A tryptophan on one of the target's helices, with a tyrosine a turn away, gives this binding site an aromatic landmark. Around it lie a loop with neighbouring aspartates and a set of strands that mix hydrophobic and charged side chains. The target is a DUF1828 domain-containing protein from Limosilactobacillus sp., or possibly one domain of it, and the binder is a 72-residue minibinder. Every structure and outcome here comes from computation: they are plausible predictions that no experiment has checked.

Target sequence: MDAFTVDKELDQLNKRWAKWGSEQTEFKRVDGHTIQVLTPFTDAFDDGILFEIVSDDHGTYSVTDKGYTIWNLETNGINVSRQESNRYQLLNSIVRAHQCSITDTKEIKRDDLKLADLPQAITDFIQVLINVSGIAFLNSGDPQSDPR

Starting binder: MMGELERKILEEMEGEEDRFHRAYIGQVLRYAMRLRARGFSEEEIRRRVKEEIRFLEKFIDEEVVERLMRLV

The binder's second helix runs from the target's strands, past the loop holding Asp46 and Asp47, to Thr75 and Asn76. Its third helix lies against the target's Tyr68 and Trp71. Each variant is built from, and compared with, the best design so far, called the reference.

What does Y24N, in the binder's second helix, do to the complex?

Result: The mutation is predicted to destabilize it. The binder's Tyr24 rests on Leu50, a hydrophobic strand residue of the target, which the short, polar asparagine hardly reaches. Elsewhere, the binder's Gln27 loses its hydrogen bond to the backbone of target Gly48, and its Arg34 loses a salt bridge to target Asp47. Leaving the leucine less covered is a likely cost.

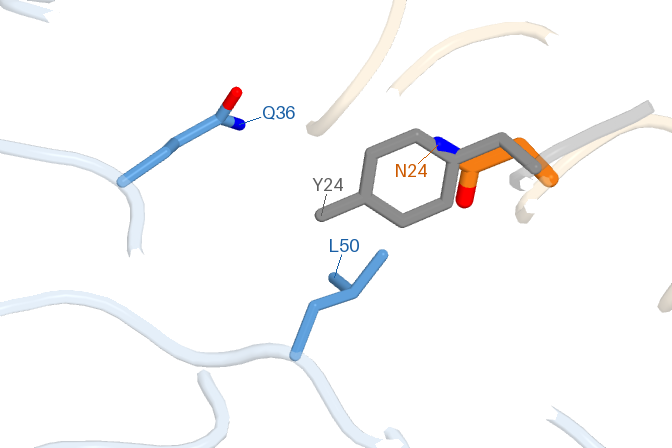
Y24N near the target's Gln36 and Leu50, with the old side chain in gray, the new one in orange and target residues in blue. The close-ups each come from a single predicted structure, whose polar contacts are dashed; some don't hold up in repeat predictions, and the text doesn't count them.

How does Y24M, a hydrophobic side chain at the same position, compare?

Result: This variant is also predicted to destabilize the complex. Methionine does lie against the target's Leu50, but the binder's Phe20, Arg34 and Lys58 lose contacts with target Phe27, Asp47 and Lys66, respectively. Perhaps a flat, rigid ring seats the helix in a way that a flexible chain cannot.

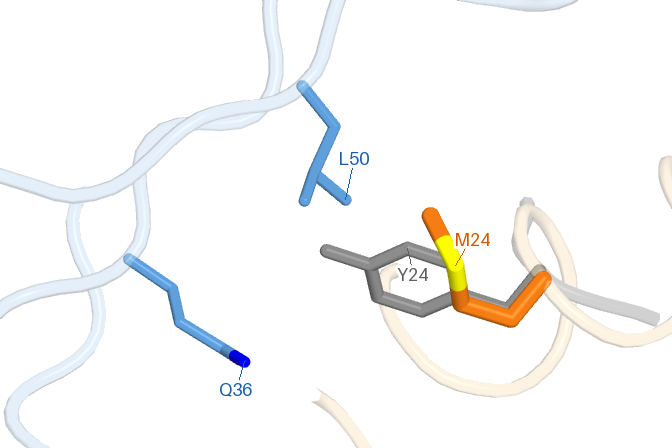
Y24M beside the target's Gln36 and Leu50.

What happens when Q27A shortens a side chain in the middle of that helix?

Result: The complex is predicted to be stabilized. The binder's Gln27 touches the target's Asp47 and Tyr68 and hydrogen-bonds to the Gly48 backbone, while alanine keeps only the Asp47 contact. The binder's Arg34 also gives up its Asp47 salt bridge and a hydrogen bond to the backbone of target Phe45.

These losses don't explain the gain. Alanine favors helices and may fit more easily where the proteins come close. Q27A joins the reference.

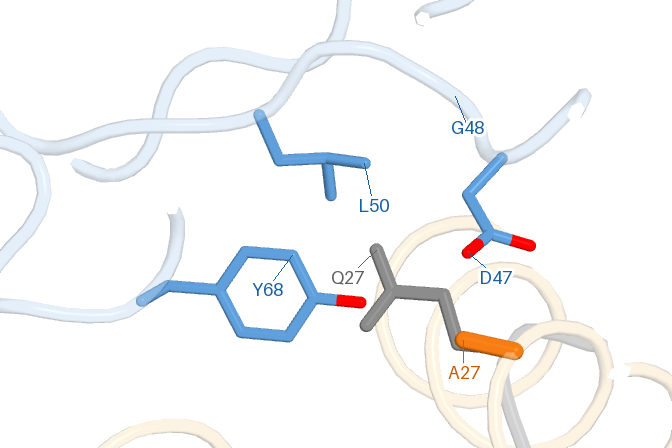
Q27A with the target's Asp47, Gly48, Leu50 and Tyr68.

How does E52M, in the binder's third helix, fare?

Result: The model predicts a more stable complex. In the reference, the binder's Glu52 hydrogen-bonds to the target's Trp71, and methionine lies against that tryptophan instead. A broad indole ring is a good partner for a sulfur-containing, nonpolar chain, which probably also costs less than a carboxylate to draw out of water. The binder's Tyr31 loses a hydrogen bond to the backbone of target Thr75, apparently an affordable price. E52M is carried forward.

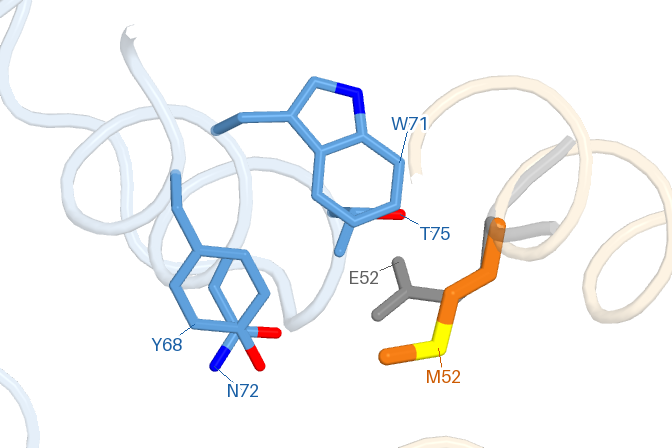
E52M among the target's Tyr68, Trp71, Asn72 and Thr75.

Does R19K, exchanging one positive side chain for another, make a difference?

Result: Predicted stability is about the same. The binder's Arg19 forms a salt bridge with the target's Glu26, leans on Leu38 and hydrogen-bonds to the Glu23 backbone. Lysine drops that hydrogen bond but keeps the other contacts and also lies along Glu26. Either long, positive side chain seems to serve, and the reference keeps arginine.

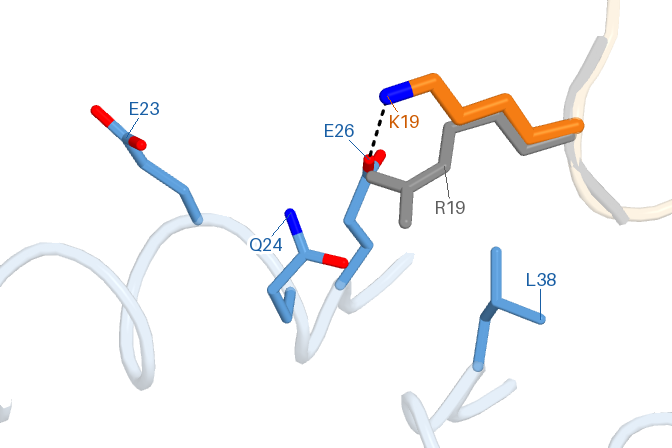
R19K with the target's Glu23, Gln24, Glu26 and Leu38.

What about E51D, in the third helix?

Result: The mutation is predicted to leave stability essentially unchanged. The binder's Glu51 only grazes the target's Trp71, as does aspartate. With the charge preserved and little contact at stake, there is little to alter. The reference stays as it is.

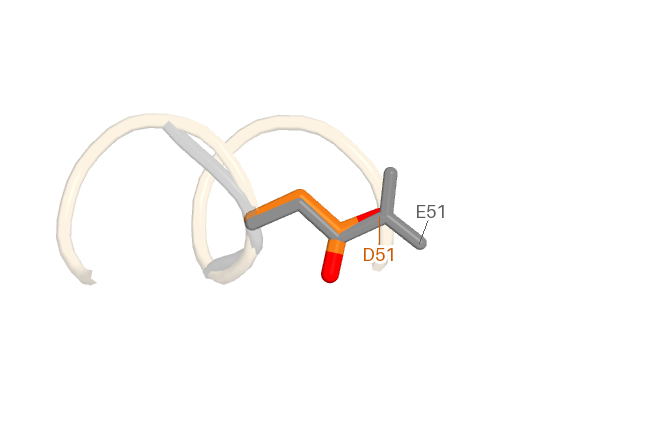
E51D, with no target residue close enough to be drawn.

What comes of combining R19M with F59Y?

Result: Together they are predicted to destabilize the complex greatly. The binder's Met19 keeps contact with target Leu38 but loses the Glu26 salt bridge and the Glu23 backbone hydrogen bond. Its Tyr59 retains the contacts of Phe59 and adds hydrogen bonds to the backbone of target Asp65, Lys66 and Tyr68. The binder's Arg34 regains its bond to target Phe45, while its Leu56 comes away from target Tyr68.

The lost charge could be responsible, or the new hydroxyl could be shifting the third helix. Neither mutation is tested alone, but the added hydrogen bonds are evidently not enough.

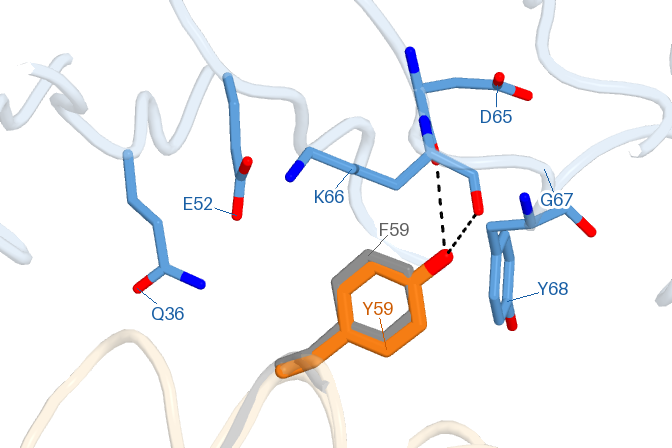
F59Y with the target's Gln36, Glu52, Asp65, Lys66, Gly67 and Tyr68.

How do H21F and R34Q, both in the second helix, work out?

Result: A large destabilization is predicted. Binder position 21 only brushes the target's Lys28, whether it holds histidine or phenylalanine. The binder's Arg34 lies against target Phe45 and hydrogen-bonds to Asn76, and the shorter glutamine scarcely meets either. The binder's Arg30 also stops packing against target Asp47. The visible damage points to position 34, though a contribution from H21F cannot be excluded.

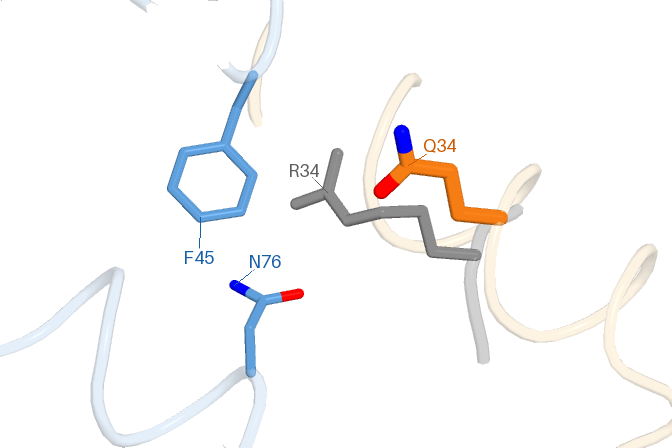
R34Q near the target's Phe45 and Asn76.

What is the effect of F20H together with E51D?

Result: The pair is predicted to stabilize the complex. The binder's Phe20 sits on the target's strands, where hydrophobic Val37, Leu38 and Leu50 adjoin polar Glu26, Lys28 and Gln36. Histidine keeps this packing, though not the contact with target Phe27, and adds hydrogen bonds to Gln36 and to both the side chain and backbone of Glu26. The binder's Phe59 also gains contact with target Asp65.

Binder Asp51 remains at the fringe, and E51D alone made no real difference, so F20H probably deserves the credit. A ring that can both pack and hydrogen-bond suits this mixed surface. Both mutations enter the reference.

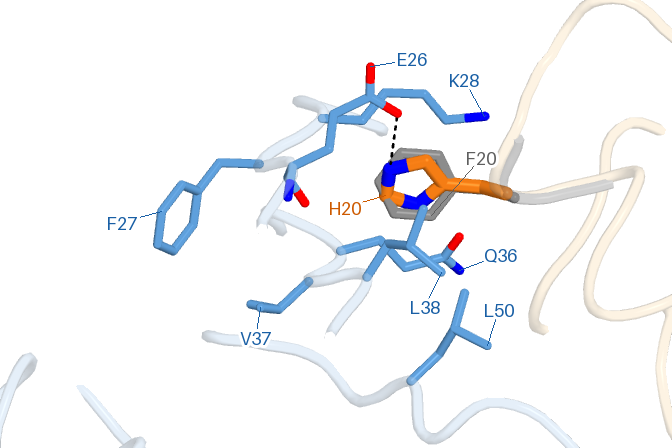
F20H over the target's Glu26, Phe27, Lys28, Gln36, Val37, Leu38 and Leu50.

How does the branched side chain of Y24I perform?

Result: It is predicted to destabilize the complex. Isoleucine still meets the target's Leu50, and nearby contacts rearrange. The binder's Arg19 bonds to the backbone of target Gln24, its Met52 reaches target Tyr68, and its Phe59 trades target Asp65 for Leu50. None of this clearly accounts for the decline. Since asparagine, methionine and isoleucine all fall short, the shape or size of tyrosine seems to matter.

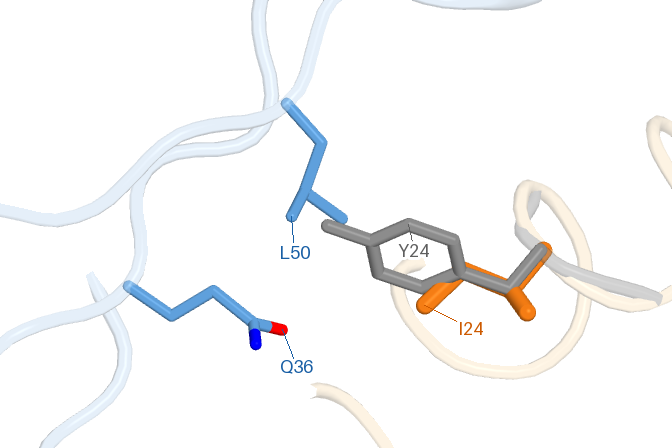
Y24I beside the target's Gln36 and Leu50.

What do D18F and F55N do in combination?

Result: The prediction is a severely destabilized complex, and the model cannot place the binder with confidence. In the reference, the binder's loop residue Asp18 forms a salt bridge with target Lys28, and its Phe55 covers target Gly67, Tyr68 and Trp71. The variant removes both the complementary charge and a ring suited to that aromatic patch. Either loss could be decisive, and the new contacts cannot be read.

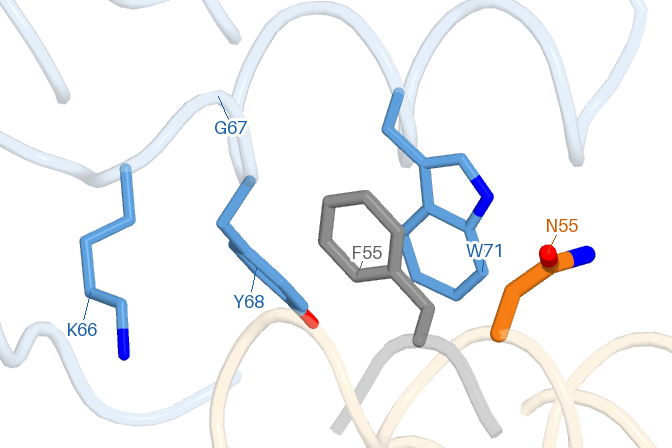
F55N with the target's Lys66, Gly67, Tyr68 and Trp71.

What follows from H20T paired with D51L?

Result: This variant is predicted to be less stable in complex. The binder's Thr20 hydrogen-bonds to target Lys28 and Gln36 and touches Leu50, but loses histidine's bonds to Glu26 and most of its packing. Binder Asp18 and Arg19 settle against target Lys28 and Glu26, respectively, while binder Leu51 hardly meets target Trp71. Threonine is probably too small to cover the strands, although D51L may share the blame.

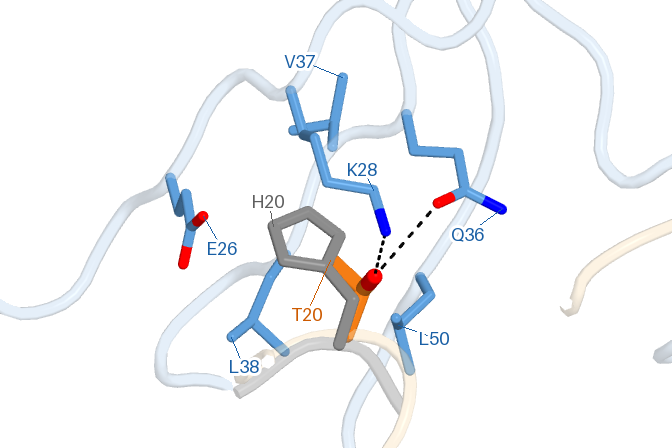
H20T with the target's Glu26, Lys28, Gln36, Val37, Leu38 and Leu50.

What happens with F59A, in the third helix?

Result: The mutation is predicted to destabilize the complex. The hydrogen bond from the binder's backbone to target Gln36 survives, as it needs no particular side chain, but the ring's packing on target Asp65, Lys66 and Tyr68 disappears. The binder's His20 and Lys58 lose their bonds to the backbone of target Glu26 and Lys66. New contacts from its Arg19 and Met52 do not compensate, suggesting that the ring helps seat this helix.

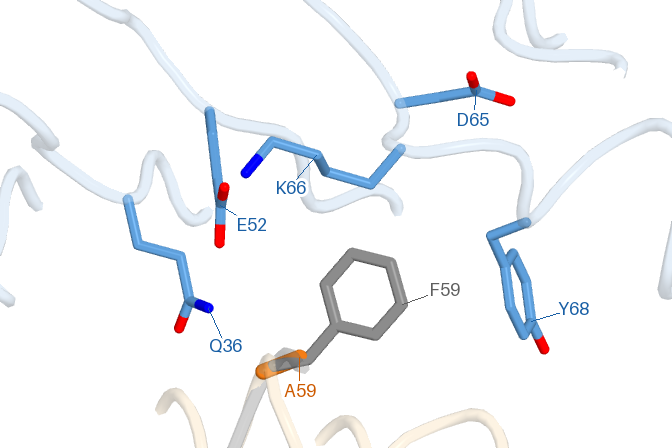
F59A with the target's Gln36, Glu52, Asp65, Lys66 and Tyr68.

How does R30F fare opposite the target's aspartate loop?

Result: Predicted stability falls. The binder's Arg30 lies along target Asp46 and Asp47, hydrogen-bonding to the backbone of the former and forming a salt bridge with the latter. Phenylalanine keeps only the packing on Asp46, although binder Arg34 recovers its bond to the backbone of target Phe45. A nonpolar ring likely offers too little to an acidic loop.

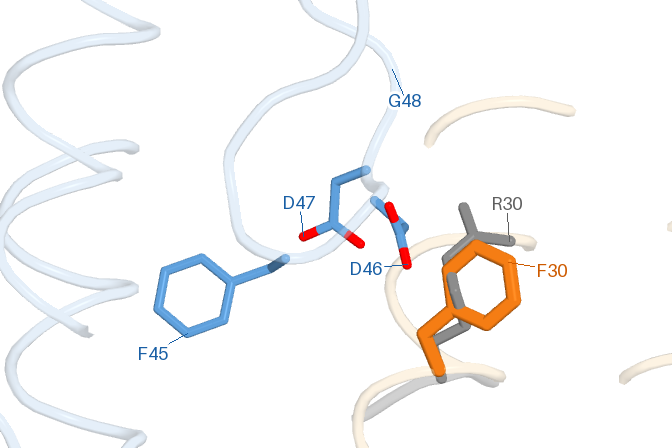
R30F against the target's Phe45, Asp46, Asp47 and Gly48.

What if R30D and R34E reverse the charges there?

Result: The complex is predicted to be strongly destabilized, with no reliable binding arrangement emerging. The binder loses the arginines that engage the target's loop and Asn76. In the reference arrangement, their acidic replacements would sit near target Asp46 and Asp47, so repulsion is a reasonable inference, though the mutations' shares cannot be separated.

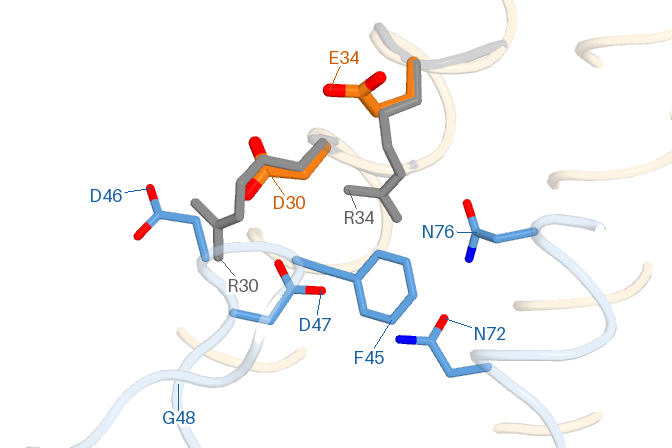
R30D and R34E, laid onto the reference's pose, with the target's Phe45, Asp46, Asp47, Gly48, Asn72 and Asn76.

And what about neutral, polar side chains, with R30Y and R34Q?

Result: Here too the predicted destabilization is large. The binder's Tyr30 only skims target Phe45, Asp46 and Asp47, and its Gln34 hardly reaches Phe45 or Asn76. Further off, binder His20 loses its bond to the backbone of target Glu26. No negative charge is introduced, so losing the arginines' reach and positive charge may be damaging enough.

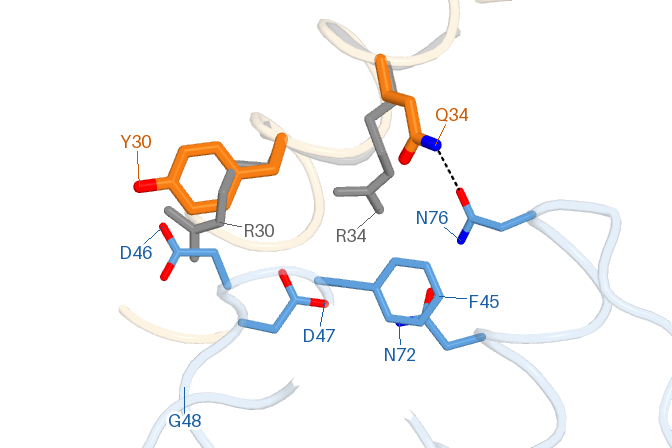
R30Y and R34Q with the target's Phe45, Asp46, Asp47, Gly48, Asn72 and Asn76.

The best design overall carries F20H, Q27A, E51D and E52M, with E51D probably a passenger. It is predicted to form a far more stable complex than the starting binder, and the model is confident in its interface.

Final binder: MMGELERKILEEMEGEEDRHHRAYIGAVLRYAMRLRARGFSEEEIRRRVKDMIRFLEKFIDEEVVERLMRLV

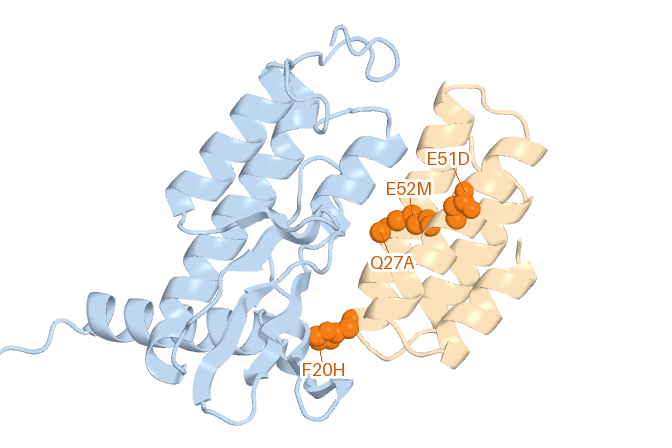
The final complex, with the target in pale blue, the binder in pale orange and the side chains that differ from the start as orange spheres.

So what does this target want from a binder? Over the strands, the predictions favor a polar ring, His20, that covers the target's hydrophobic residues while bonding to its Glu26 and Gln36. Beside it, they favor the binder's Tyr24 on target Leu50, arginine or lysine at position 19, and a small alanine at 27. Opposite the acidic loop they favor long, positive side chains, Arg30 and Arg34. Against the target's Tyr68 and Trp71 they favor nonpolar packing from the binder's Met52, Phe55 and Phe59.

The predictions argue against acidic or neutral replacements for the arginine pair, non-aromatic residues at 24 and a small side chain at 59. Evidence for keeping the binder's Asp18, Arg34 and Phe55 comes only from combined mutations, so it is less certain. Above all, the predictions favor side chains that match the local shape and charge, even when that means giving up a hydrogen bond.